# Mutating a minibinder against a DUF7770 domain-containing protein

The target was a DUF7770 domain-containing protein from Aspergillaceae.

Target sequence: MSTSPIHYIPQSRTPQILSQKIHHIIACPHAQVPVGTTKRTNHWCFYLSTSETTCVALDCQPSHTVASSVLVGGSKAYVILSELSAPAGSDALLEFAVAVDVRAGLRVGDVVDVLVENGRERYEFDADGVGCRFWVTGVLELLLRVGVLVDGRQVEQAKAVVKRLWPEGTDLELDQGVCY

Starting binder sequence: MTLKERAAVVRAQIIEVDGKKRKAFAAHRAAIGDERKQKAIDNDIDPLYDQAEALIKEYLELKRQIKEEEAREQ

Co-folded model of the target and the binder:
Amino acid sequence: MSTSPIHYIPQSRTPQILSQKIHHIIACPHAQVPVGTTKRTNHWCFYLSTSETTCVALDCQPSHTVASSVLVGGSKAYVILSELSAPAGSDALLEFAVAVDVRAGLRVGDVVDVLVENGRERYEFDADGVGCRFWVTGVLELLLRVGVLVDGRQVEQAKAVVKRLWPEGTDLELDQGVCY
Amino acid sequence: MTLKERAAVVRAQIIEVDGKKRKAFAAHRAAIGDERKQKAIDNDIDPLYDQAEALIKEYLELKRQIKEEEAREQ
């Protein structure tokens, strides 16, 4: 049925999700998860703040079931948009989230269009399934380059924060995935 | 109950509905690729959005009334 790696949850809300104006984008780490036996990482998700009472999550997740064409043992990503009232969740580490300013007048759909035009919805994770931070930093760079984001210092600060393990704040190299 | 207390109750209800949405999202994500299961989960999610819209409308009206009350007390 759907061949697009972009999913809207629920699908019936797609027009409402895409039409919302964005105030700013928040990149937010979620609680640590293990990688193998000795490493830990955070999953990072974007939250597009759209009103006092609404945000749209933009979340790049490994499918685990759709095999990567390039990375042995890896899987293709799903890029998932869903509407929420706030970025808070039981495992969100909001105190370490970073906000970046968006050019006035843009809608969620404009961000999605930039991602699709630049192939960022076509992403693959390695066998560990933890390459979301590489995707997040790459998307921040793209959005700055095309003028969706307006403050390069905010983007450099956000990238620095994404490259750390939270809540400890220790350095964590990016686990790389690949666009296809 | 004061207008502010009523608004706090409604805000808590919005947050509770958000928690239900997040649980349903996890199930939907696990079901990507299974159209029937995704549709069933979407049917469970849609009423949560209807509930949230009603609560948000009530919350925003309470916020408007609070602002009017504060203006009269100046």

All structures and binding outcomes here were computed with a model, and none was measured.

## H28F

Per the model, binding after H28F moved downward from the starting design. Histidine and phenylalanine both rested against target I9 from the binder's first helix, so the more hydrophobic ring found no new partner. The contacts did not explain the drop, and the starting design remained the running best.

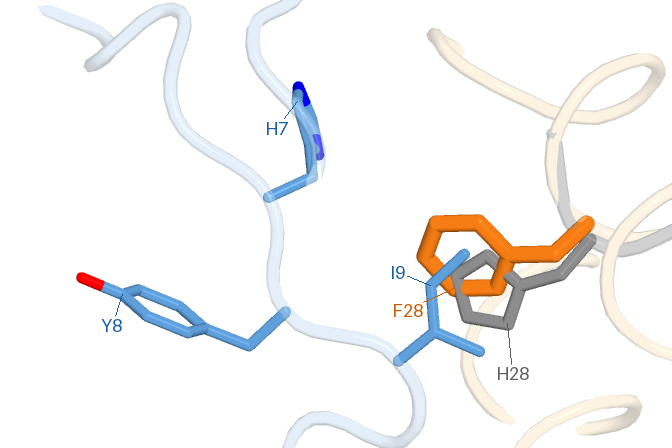
H28F beside target H7, Y8 and I9, with the old side chain in gray, the new one in orange and target residues in blue. Here and below, any dashes link polar atoms that lie close in one sampled model; the discussion ignores those that don't recur across predictions.

## D42R+E53P

D42R+E53P probably impaired binding severely. On the second helix, binder D42 had touched target P10 and hydrogen-bonded to the Q11 backbone, while binder E53 formed a salt bridge with target R13. The candidate could not be placed reliably. Charge reversal and a helix-breaking proline were both plausible causes, but their effects could not be separated.

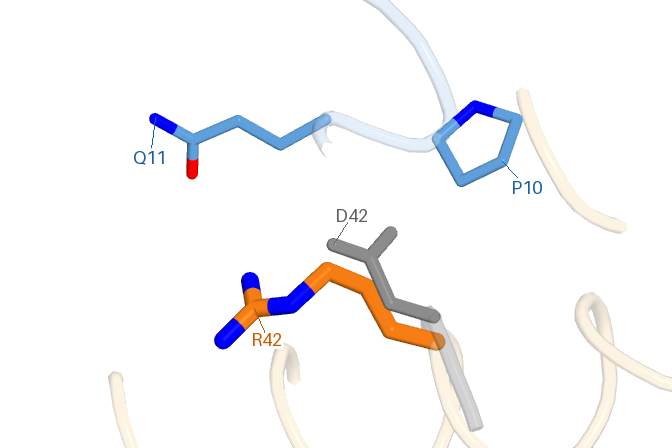
D42R near target P10 and Q11, with the candidate laid onto the earlier design's pose.

## R22M

With R22M, affinity was predicted to rise. On the first helix, arginine had touched target L84 and G89 and hydrogen-bonded to the backbone of P87 and A88. Methionine gave up those bonds and lay against L84 and A88, while binder D18 lost its bond to the target A86 backbone. Nonpolar contact may have compensated, though the cause of the gain was unclear. This candidate became the running best.

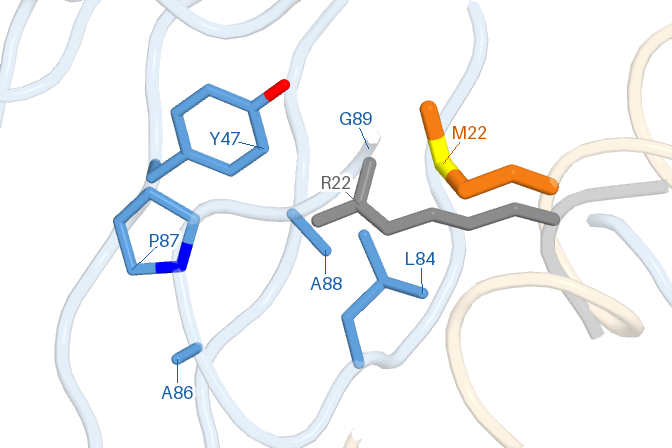
R22M among target Y47, L84, A86, P87, A88 and G89.

## I45V

What I45V did to predicted binding was reduce it. Valine still met target P10 from the second helix, but being a carbon shorter, it may have covered the proline ring less fully. Binder D18 regained its bond to target A86 and binder Y59 touched target T53, yet the mutation was not kept.

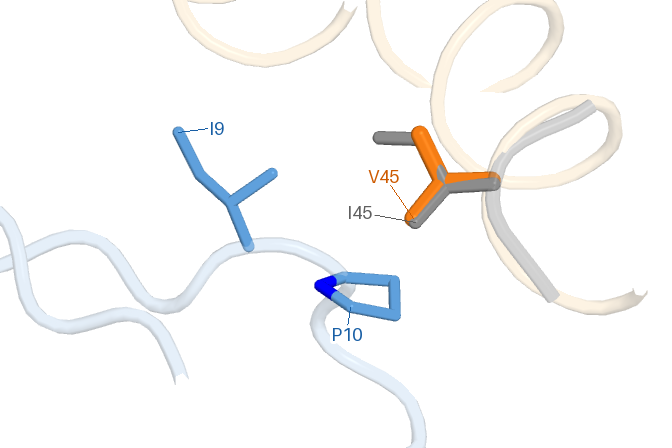
I45V beside target I9 and P10.

## V17I+H28D

Modelled binding after V17I+H28D moved upward. Both positions lay on the first helix, where neither valine nor isoleucine at 17 touched the target steadily, and aspartate at 28 met target I9 as histidine had. Binder D18 recovered its bond to the target A86 backbone. Neither mutation was tried alone, so neither could claim the gain, and both passed into the new running best.

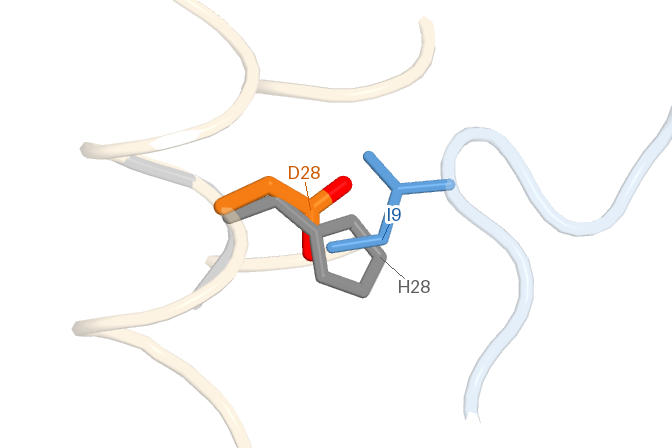
H28D beside target I9.

## D18E+F25M

D18E+F25M probably weakened binding greatly. On the first helix, binder D18 had nestled against target L84, S85 and A88, hydrogen-bonding to S85 itself and to the backbone of S85 and A86. The longer glutamate kept only the bond to the S85 side chain. Methionine at 25 retained phenylalanine's contacts with target I9 and L84 but lost S82.

Neighbors shifted too: binder K21 left target L84, and binder R29 traded target Q61 for I9 and a salt bridge with D59. The new contacts apparently could not offset the losses.

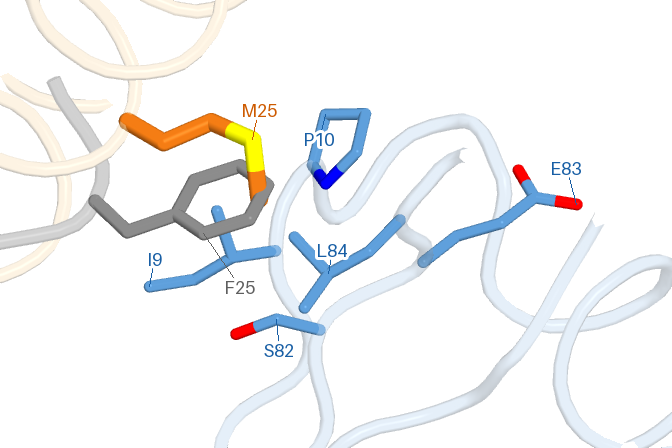
F25M among target I9, P10, S82, E83 and L84.

## Y49F

With Y49F, affinity was expected to fall. Phenylalanine preserved tyrosine's contacts from the second helix to target P10, R13 and E83, but had no hydroxyl to bond with the E83 backbone. Binder D18 also lost its bond to target A86. The hydroxyl therefore seemed to contribute something the ring alone could not.

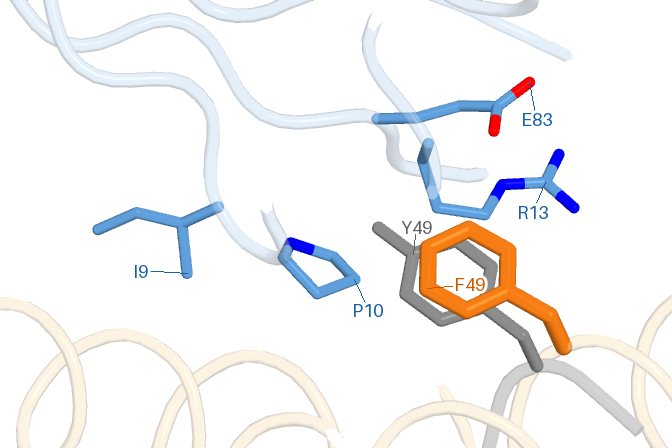
Y49F among target I9, P10, R13 and E83.

## D18E+F25D

In the model, D18E+F25D reduced binding sharply. Glutamate at 18 again lost the backbone bonds and reached only target S85. Aspartate at 25 touched target I9 and hydrogen-bonded to S82, but lost L84, as did binder K21 and M22. Binder R29 gained polar links to target D59 and S82. Putting a charge between hydrophobic side chains was probably costly, although the pairing left each mutation's share unknown.

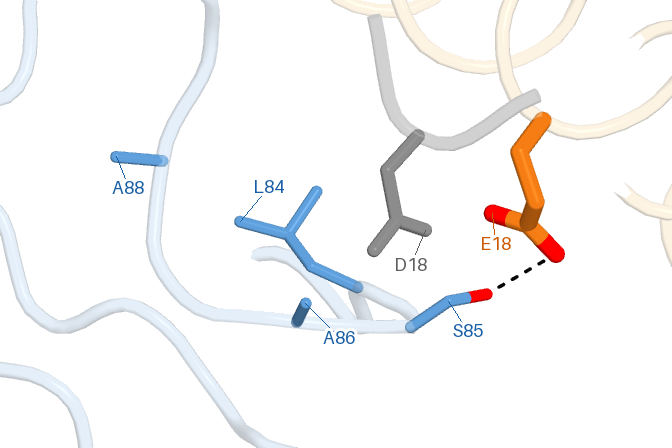
D18E beside target L84, S85, A86 and A88.

## F25M

Predicted binding after F25M alone moved steeply downward. Methionine reached the same target residues as phenylalanine, I9, S82 and L84, while binder D18 lost its A86 bond and A88 contact. A flexible chain likely filled this patch less well than a broad, rigid ring. F25M was thus sufficient for a large loss, leaving the cost of D18E unresolved.

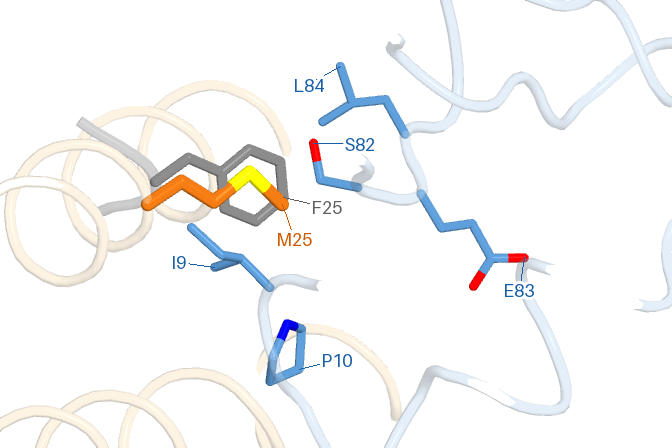
F25M on its own among target I9, P10, S82, E83 and L84.

## D18G

D18G probably impaired binding heavily, and the model found no dependable placement for the candidate. Glycine removed the carboxylate that had bonded to target S85 and A86, and its flexibility could also have loosened the first helix. Together with the glutamate candidates, this suggested that the target loop suited a short hydrogen-bond acceptor.

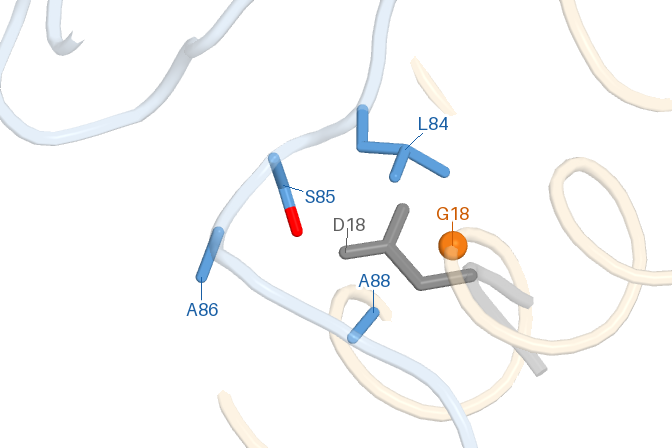
D18G near target L84, S85, A86 and A88, with the candidate laid onto the earlier design's pose.

## M22R

With M22R, affinity was predicted to rise. Methionine had been touching target L84, A88 and G89. The restored arginine kept L84, hydrogen-bonded to the P87 backbone, and both leaned on and bonded to Y47, while binder D18 lost contact with target A88.

This reversed an earlier favorable mutation, but the binder now carried I17 and D28, and the starting arginine had not engaged Y47. The preference may have depended on that context, or partly reflected variation between predictions. This candidate became the running best.

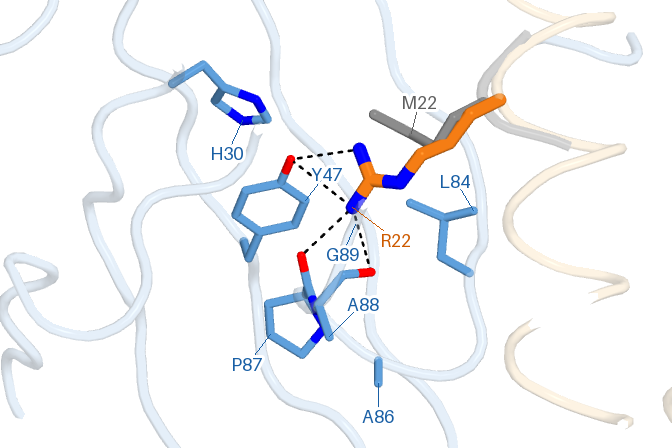
M22R among target H30, Y47, L84, A86, P87, A88 and G89.

## R22V

What R22V did to computed binding was essentially nothing. Valine kept only the contact with target L84, giving up Y47 and P87. Arginine's hydrogen bonds therefore seemed dispensable, which weakened them as an explanation for the preceding gain. The running best retained R22.

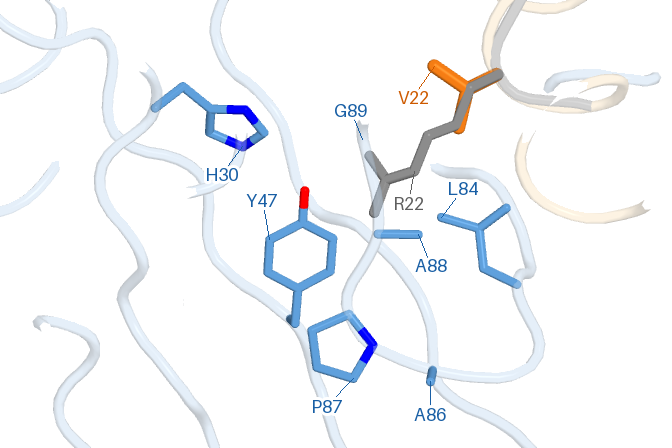
R22V among target H30, Y47, L84, A86, P87, A88 and G89.

## Y49Q

Per the model, binding after Y49Q moved far downward. Glutamine preserved the hydrogen bond to the target E83 backbone but lost the ring's contacts with P10, R13 and E83. Binder D18 and R22 shed contacts as well. Since Y49F had kept the ring and cost less, aromatic packing appeared to matter more here than the hydrogen bond.

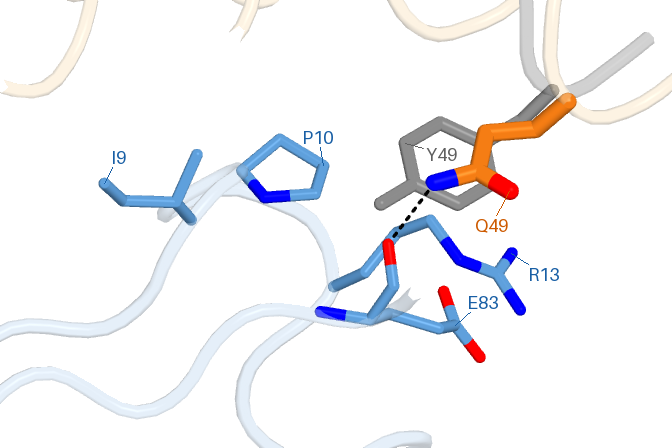
Y49Q among target I9, P10, R13 and E83.

## I32V

I32V probably damaged binding badly. From the loop between the binder's helices, isoleucine had rested against target H7 and Y78. The valine candidate had no reliable bound arrangement, so its contacts could not be read. The shorter side chain may have left a gap against those rings.

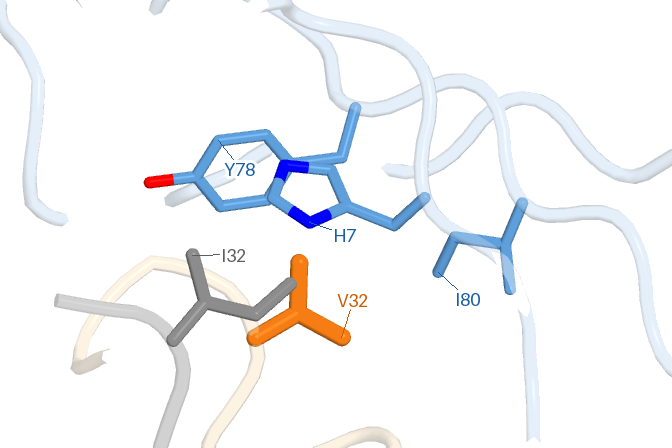
I32V near target H7, Y78 and I80.

## D46F

With D46F, affinity was expected to fall sharply. Aspartate on the second helix had hydrogen-bonded to target S12, which a phenylalanine side chain could not do. The model failed to settle on a placement, leaving the lost bond and crowding by the ring as possible causes.

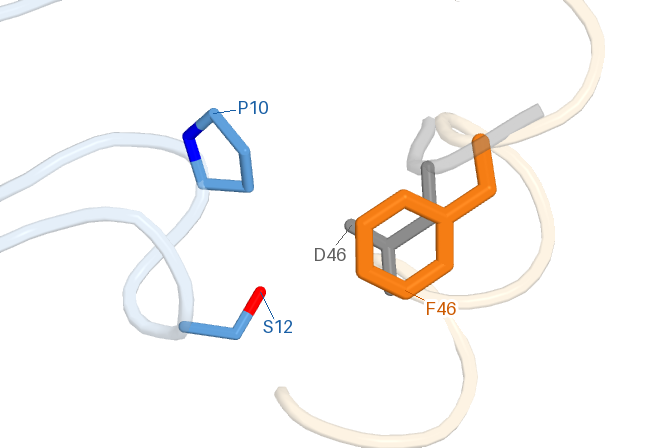
D46F near target P10 and S12.

## I32L

I32L greatly reduced predicted binding. Leucine still touched target H7 and Y78, so the contacts alone did not account for the loss. It matches isoleucine in size but branches farther from the backbone, whereas valine shares the branch point but is shorter. The site seemed to need both isoleucine's length and its shape.

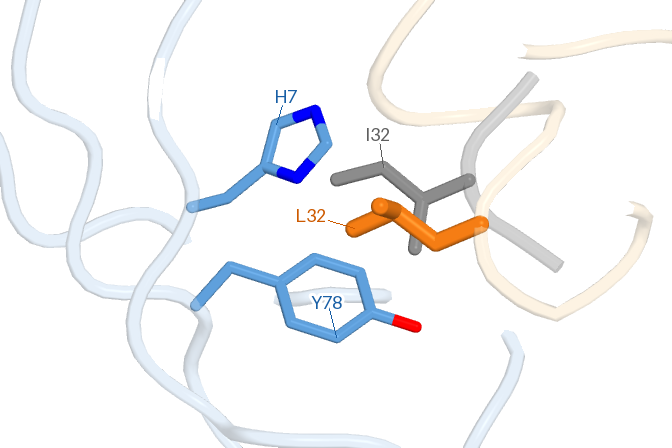
I32L beside target H7 and Y78.

## The resulting design

The best design overall was the M22R candidate, which differed from the start only by V17I+H28D. Its predicted binding was far better than the starting design's, and its interface was modelled with confidence.

Final binder sequence: MTLKERAAVVRAQIIEIDGKKRKAFAADRAAIGDERKQKAIDNDIDPLYDQAEALIKEYLELKRQIKEEEAREQ

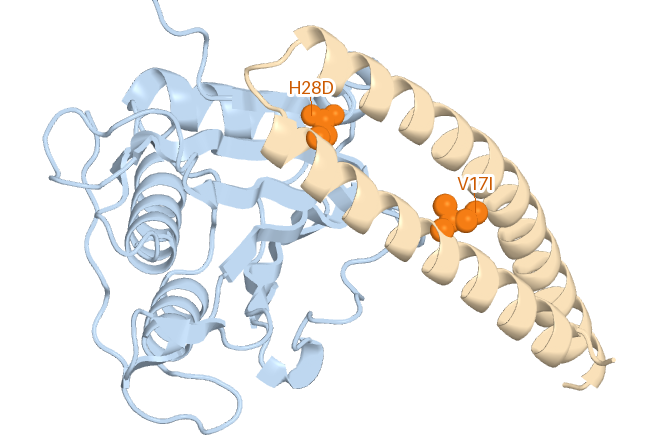
The final complex, with the target in pale blue, the binder in pale orange and side chains that differ from the start as orange spheres.

## What the target wanted from a binder

The predictions favored closely fitted nonpolar side chains: binder F25 across target I9, S82 and L84, binder I32 against target H7 and Y78, and binder I45 on target P10. Binder Y49 did best with both its ring, against target P10, R13 and E83, and its hydroxyl, bonded to the E83 backbone.

Along the target's loops, they favored short polar side chains, with binder D18 at target S85 and A86 and binder D46 at target S12. Binder position 22 was more tolerant, with arginine and valine faring alike beside target L84. I17 and D28 were favored as a pair, for reasons the contacts left open.

The changes to avoid were replacing the rings at 25 or 49 with nonaromatic side chains, shortening the isoleucines at 32 or 45, glycine at 18, phenylalanine at 28 or 46, and the combination D42R+E53P. Even mild substitutions such as I32L and F25M, which reached the same target residues as before, were predicted to cost a great deal.